The target is large ribosomal subunit protein uL22 from Mesoplasma florum.

Target sequence: MEAKAYLNMIRISPRKVRLVADTIRNKPVAAAIATLYNLDKRSAEPVLKLLNSAIANAVNNNGMDADKLFVKTIFVNEGPTLKRFRPRAHGRAYEILKRTSHVTIIVSDERI

Starting minibinder sequence: SREAMRREVARLFAEARREGSMREIIFAITEALSPGGERRAERHLRRIRRPRLRAIGEEILRILREMRAQ

Here is the predicted structure of the unmutated complex.
Amino acid sequence: MEAKAYLNMIRISPRKVRLVADTIRNKPVAAAIATLYNLDKRSAEPVLKLLNSAIANAVNNNGMDADKLFVKTIFVNEGPTLKRFRPRAHGRAYEILKRTSHVTIIVSDERI
Amino acid sequence: SREAMRREVARLFAEARREGSMREIIFAITEALSPGGERRAERHLRRIRRPRLRAIGEEILRILREMRAQ
Repeated sequence: MEAKAYLNMIRISPRKVRLVADTIRNKPVAAAIATLYNLDKRSAEPVLKLLNSAIANAVNNNGMDADKLFVKTIFVNEGPTLKRFRPRAHGRAYEILKRTSHVTIIVSDERI
Repeated sequence: SREAMRREVARLFAEARREGSMREIIFAITEALSPGGERRAERHLRRIRRPRLRAIGEEILRILREMRAQ
């Protein structure tokens, strides 16, 4: 069985989020939590919240055994790029682009 | 010793699941990752009404902090 969770519109670039996602792929959920807790990256907290949602879906909705859960898949899609404007001297403003990400995690209790 | 700590965290999460849910514990751990969030994490754990589940969450957080200190 599998359970999914989504985290959309996080204001961290896909490249940075993928570095964190790669650290937990294929790990048991307890190991993934320990990895994320000890990881000094901006993405660690959002990804841990995402993992929490997937575990909750697996346990509460599907009746899965948390002791058997592992991160089967985690992937990051590029979300929209947000525009920010910064005031400059002489009445000018300039545009700053802020990238976002959409993250999907799948946990499973069955290894191949 | 890190391997032993990882195994104990896994055992404690399995125990939390048998007590009902590990969701509240994971919420507290998420808060502990936030800047200034350690006290909020401890507050969340103290709000767990089931004493046994609360003790499990406190032990998990203690072990994770110990791993971080290495």

All structures here are computer models, and every effect on binding is predicted from them rather than measured.

How does R65I, in binder helix 4, compare with the starting design, which serves as the reference?

Result: The mutant is predicted to bind more weakly, though with some doubt. R65 only grazes target Y37, and the isoleucine mutant cannot be placed reliably on the target, so the contacts explain little. The reference stays the same.

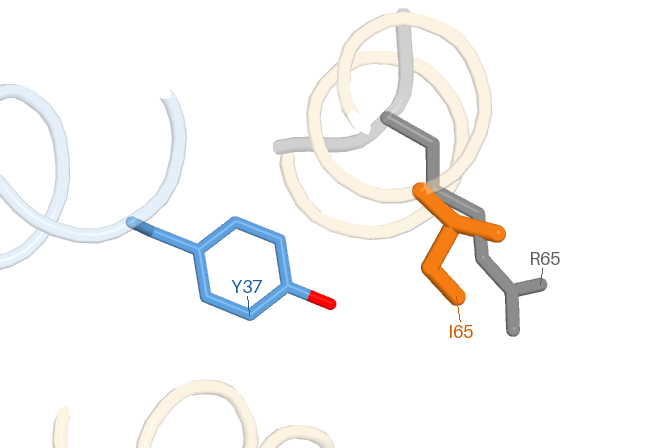
R65I is shown near target Y37, with the old side chain in gray, the new one in orange and the target in blue. Only one of the repeated predictions is pictured each time, with dashes for its possible hydrogen bonds; the text goes by what most predictions agree on, which may be fewer bonds.

What does L33P+R68L do, changing a binder loop and helix 4?

Result: This pair is predicted to bind much more tightly. The binder shifts position: L33 lay against target Y37, E45 and L48, whereas P33 rests on Y37 alone. The backbone hydrogen bond from binder R68 to target N38 gives way to L68 packing against target Y37 and K41, while binder R2 now hydrogen-bonds to N38. Proline may stiffen the loop and leucine may suit the tyrosine ring, but their effects cannot be separated. This mutant becomes the reference.

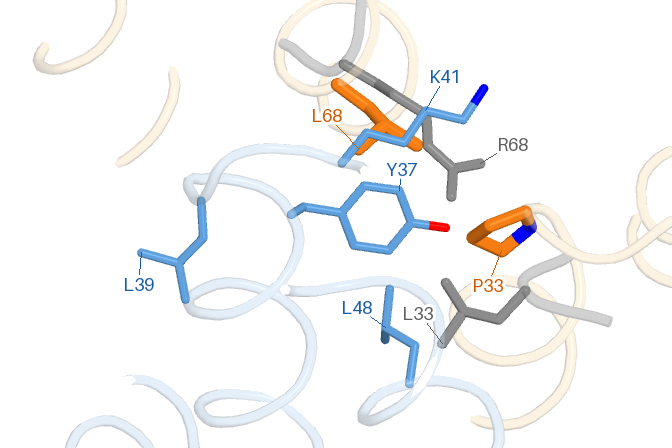
L33P+R68L is shown with target Y37, L39, K41 and L48, with the old binder laid onto the new pose.

What happens with L64F+M67L, both in binder helix 4?

Result: Predicted binding is essentially unchanged. F64 lies against target A34 and Y37 just as leucine did. M67 rested on target N38, but L67 only brushes Y37 and N38. Binder R2 loses its hydrogen bonds to target N38, while binder R23 and P33 gain packing, so gains and losses may cancel. Neither substitution is kept.

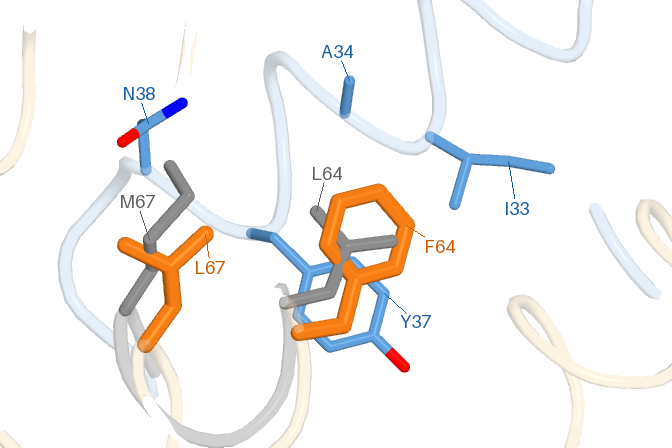
L64F+M67L appears beside target I33, A34, Y37 and N38.

How does R6Q in binder helix 1 fare?

Result: It is predicted to bind more tightly. Glutamine keeps the packing that arginine made against target N38 and adds a hydrogen bond to the backbone of target A34. Binder P33 also reaches target L48. A shorter, neutral amide may fit this uncharged patch of target helix better than arginine does. R6Q joins the reference.

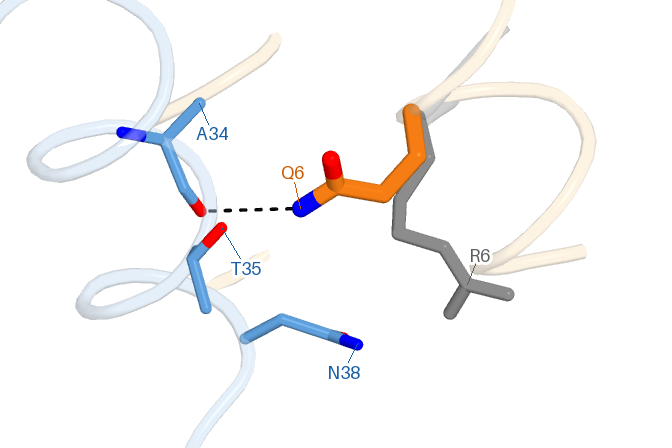
R6Q is shown with target A34, T35 and N38.

What is the effect of F27L in binder helix 2?

Result: With leucine here, the design is predicted to bind much more weakly. F27 spans target I55, A56 and V59, while L27 reaches only V59. The broad ring seems to cover this hydrophobic helix face in a way that leucine cannot, and the reference keeps it.

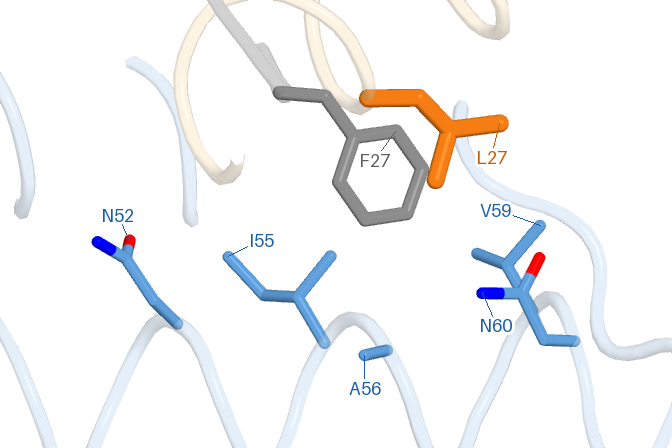
F27L is drawn with target N52, I55, A56, V59 and N60.

What follows from R17Q+M22A, in binder helices 1 and 2?

Result: The mutant is predicted to bind far more weakly and is set aside. In the reference, R17 hydrogen-bonds to the backbone of target D67, and the backbone of M22 also bonds to D67. The mutant has no dependable pose, and this pair alone cannot show which substitution is responsible.

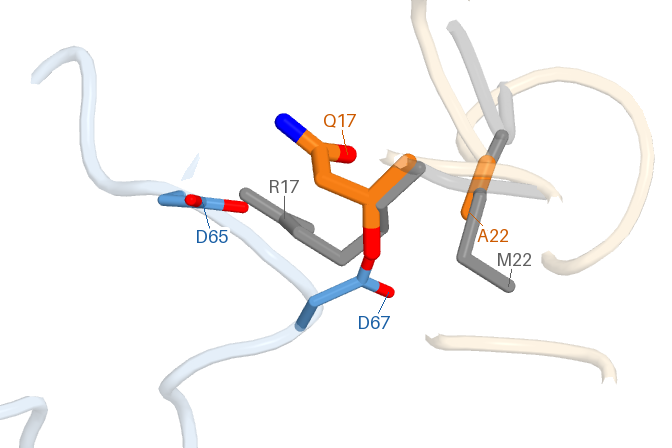
R17Q+M22A is shown near target D65 and D67, with the old binder superposed on the new pose.

How does R2K+M67R, in binder helices 1 and 4, compare?

Result: Together they give a design predicted to bind much more weakly. K2 keeps arginine's hydrogen bond to the backbone of target N38. R67 replaces methionine's packing against target Y37 and N38 with a hydrogen bond to N38, and binder Q6 loses its bond to target A34. Losing nonpolar cover on Y37 may contribute, although neither change is isolated. The reference stands.

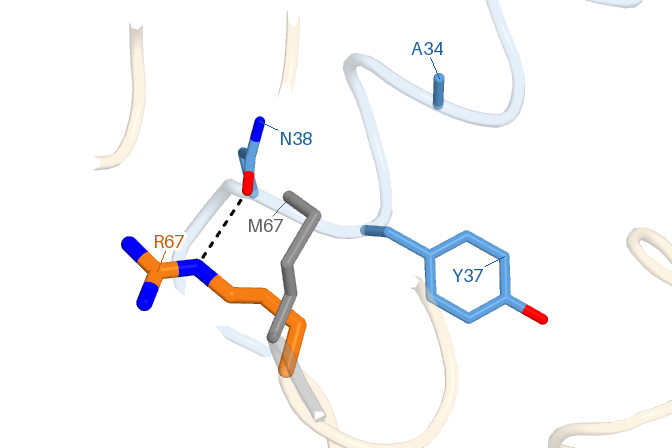
M67R is shown beside target A34, Y37 and N38.

What does V9M do in binder helix 1?

Result: This mutant is predicted to bind far more weakly. V9 makes only slight contact with target A34, and M9 finds no consistent partner. Binder Q6 and F13 both lose contacts with A34, which suggests that the longer side chain disturbs how helix 1 sits. Valine stays.

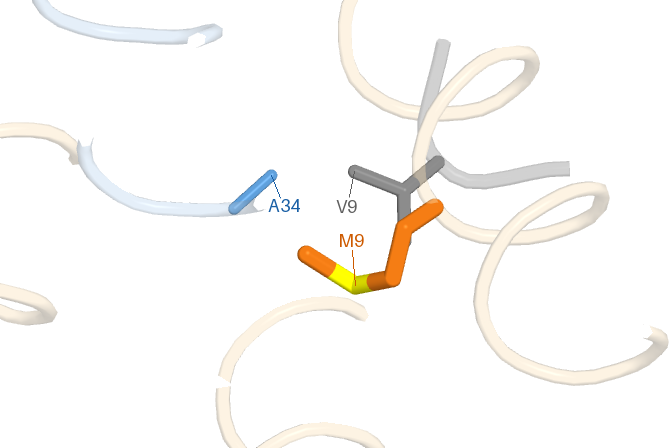
V9M is drawn with target A34.

What happens when the binder loop carries P33A?

Result: The alanine version is predicted to bind much more weakly, so proline is retained. P33 nestles against target Y37 and L48, whereas the mutant yields no trustworthy pose. Proline's ring plausibly supplies both nonpolar surface and a restrained backbone.

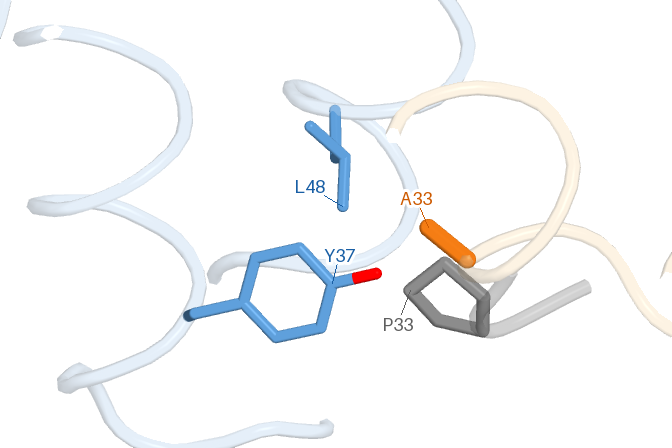
P33A appears with target Y37 and L48.

How does R17V+L64Y, in binder helices 1 and 4, fare?

Result: It is predicted to bind far more weakly and is not kept. Valine cannot reproduce the hydrogen bond from R17 to the backbone of target D67, and tyrosine brings bulk and a hydroxyl to where L64 meets target A34 and Y37. Either could matter, but the mutant's placement is too uncertain to tell.

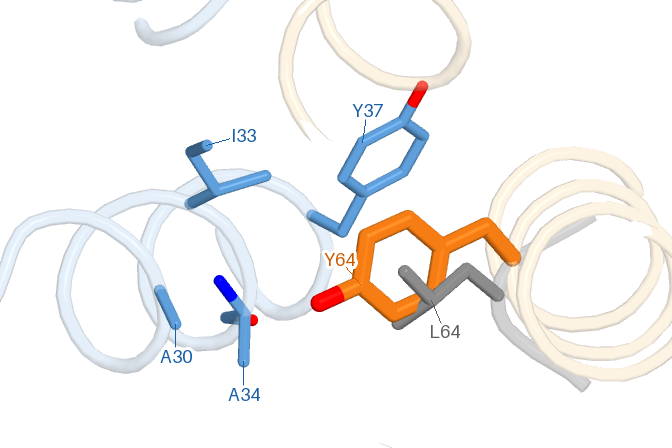
L64Y is shown with target A30, I33, A34 and Y37.

What is the effect of L64W+L68M in binder helix 4?

Result: With both leucines replaced, the binder is predicted to bind much more weakly. Each leucine rests on target Y37, and L64 also meets target A34. Tryptophan may be too large there, but no reliable pose emerges, and methionine may share the blame. The leucines remain.

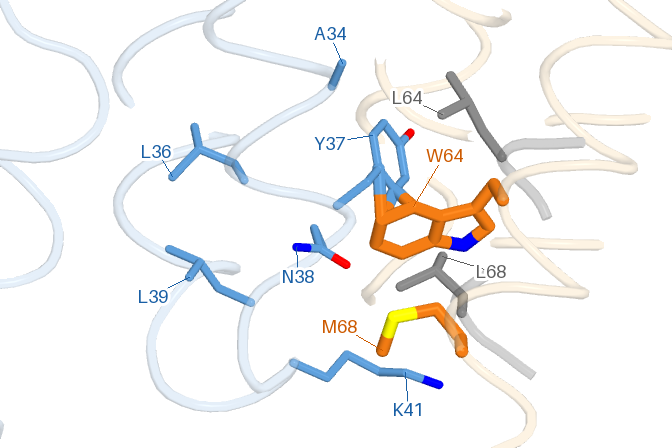
L64W+L68M is drawn near target A34, Y37, N38 and K41.

What does R17Y+T30S do, in binder helices 1 and 2?

Result: This pair is predicted to bind far more weakly and is dropped. R17 bonds to the backbone of target D67, while T30 packs against target I33 and N52 and hydrogen-bonds to N52. Tyrosine lacks arginine's charge and flexibility, and serine lacks threonine's methyl group. Without a credible pose, their separate roles remain unclear.

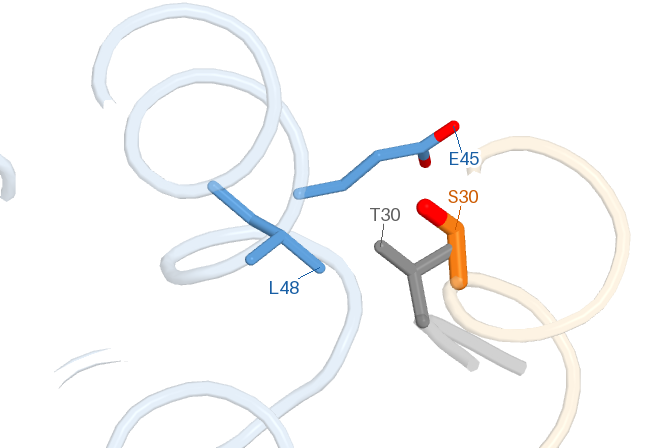
T30S is shown with target E45 and L48, with the old binder overlaid on the new pose.

How does R17Q behave on its own?

Result: The single mutant is predicted to bind much more weakly. It cannot be positioned with confidence, and glutamine, shorter and uncharged, may fail to replace arginine's bond to the backbone of target D67. This substitution could by itself account for the R17Q+M22A outcome, leaving the effect of M22A unknown. The reference keeps R17.

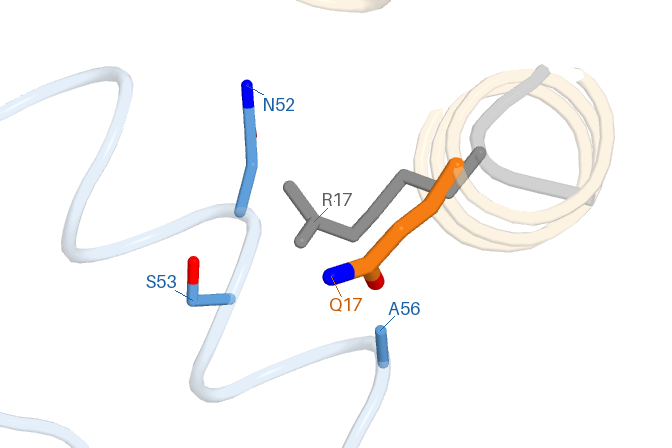
R17Q appears with target N52, S53 and A56, with the old binder laid onto the new pose.

What happens with I26L+P33A, in binder helix 2 and the following loop?

Result: The combination is predicted to bind far more weakly. I26 touches target V29, I55 and A66, but L26 misses I55. A33 keeps proline's contact with target L48 and loses the one with Y37. Because P33A alone already has a large predicted cost, the share due to I26L is uncertain. Neither is adopted.

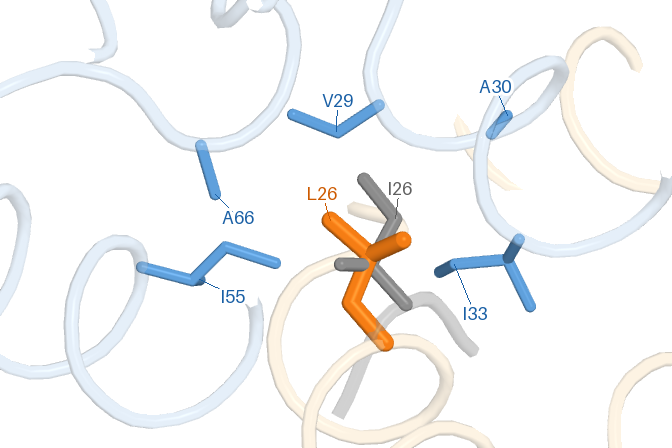
I26L is shown among target V29, A30, I33, I55 and A66.

What does F13R do in binder helix 1?

Result: Arginine here gives a mutant predicted to bind much more weakly. F13 lies over target A30 and A34, while the mutant has no well-defined placement. A charged side chain is probably a poor match for these small nonpolar residues. Phenylalanine stays.

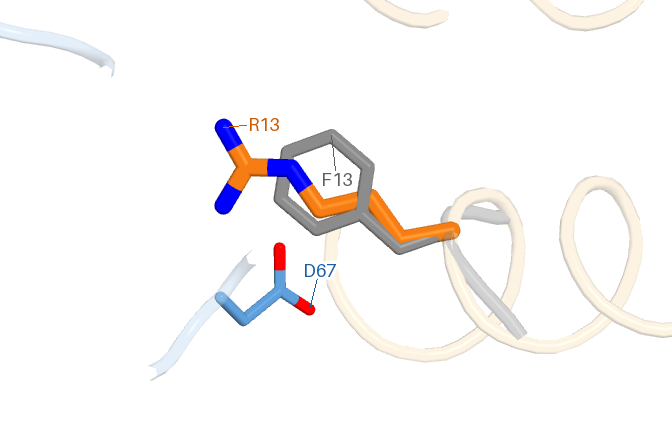
F13R is drawn with target D67, with the old binder superposed on the new pose.

How does R17Q+M67L, in binder helices 1 and 4, compare?

Result: It is predicted to bind far more weakly, and the reference is unchanged. The substitutions alter both the residue that bonds to target D67 and one that packs against target Y37 and N38, and no dependable pose results. R17Q is enough to explain this, and M67L does not rescue it.

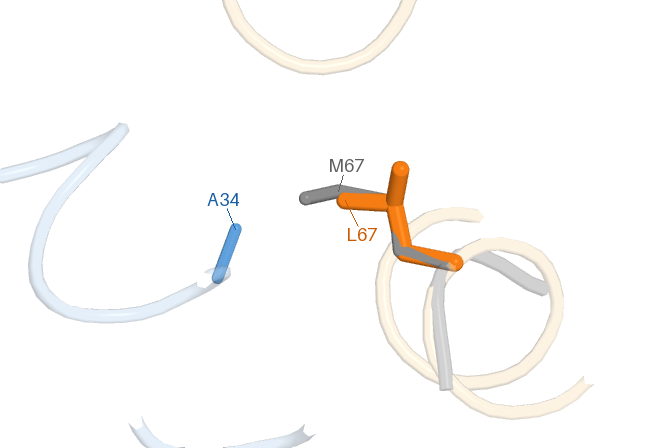
M67L is shown with target A34, with the old binder overlaid on the new pose.

What follows from A32F+L64F, in binder helices 2 and 4?

Result: The mutant is predicted to bind much more weakly and is not carried forward. F32 packs against target Y37, which A32 only skimmed, and F64 keeps leucine's contacts with target A34 and Y37. However, the hydrogen bonds of binder R2 and Q6 rearrange. L64F was tolerated alongside M67L in an earlier reference, so the cause may be A32F or crowding by the two rings together.

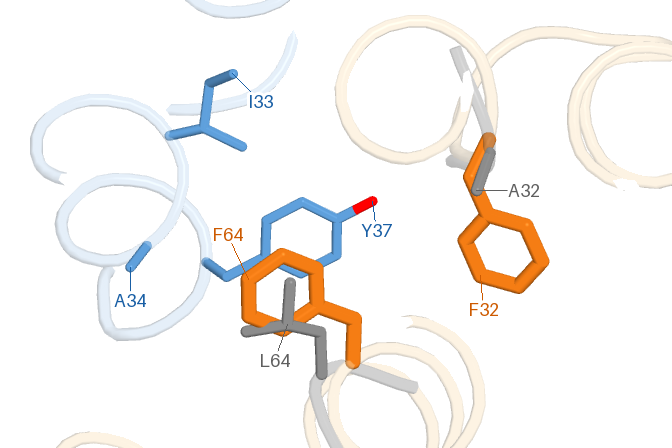
A32F+L64F appears beside target I33, A34 and Y37.

What is the effect of I29A in binder helix 2?

Result: This mutant is predicted to bind more tightly. Like isoleucine, A29 packs against target I33 and hydrogen-bonds through its backbone to target Y37. Binder R2 gains bonds to the backbone of target Y37 and L39, although binder Q6, F13 and L64 each give up an interaction with target A34. The contacts at position 29 do not explain the gain, but a smaller side chain may let the helices settle differently. I29A joins the reference.

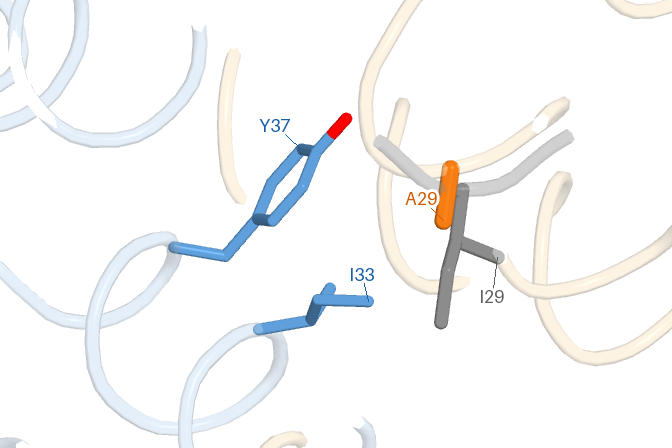
I29A is shown with target I33 and Y37.

The best design of the series carries R6Q+I29A+L33P+R68L. It is predicted to bind much more tightly than the starting design, and its interface is modelled with confidence.

Final sequence: SREAMQREVARLFAEARREGSMREIIFAATEAPSPGGERRAERHLRRIRRPRLRAIGEEILRILREMLAQ

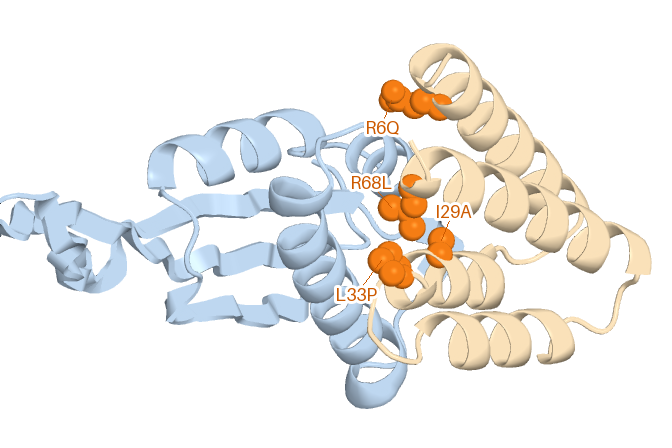
The whole final complex shows the target in pale blue and the binder in pale orange, with the side chains changed by R6Q+I29A+L33P+R68L as orange spheres.

The predictions favor a binder that surrounds target Y37 with small or medium nonpolar residues: A29, P33, L64, M67 and L68. Elsewhere they favor an aromatic F27 across target I55, A56 and V59, and a hydrophobic F13 on target A30. Binder I26 and T30 also pack against target I33 and the residues around it, though neither is tested alone.

The favored polar contacts gather at two sites. Binder R2 and the neutral amide of Q6 hydrogen-bond around target N38, while binder R17, S21 and the backbone of M22 hold target D67.

The single substitutions to avoid, by these predictions, are glutamine at binder position 17, leucine at 27, alanine at 33, arginine at 13, methionine at 9 and probably isoleucine at 65. Extra aromatic bulk or charge around target Y37 also looks risky, although that evidence comes from paired substitutions.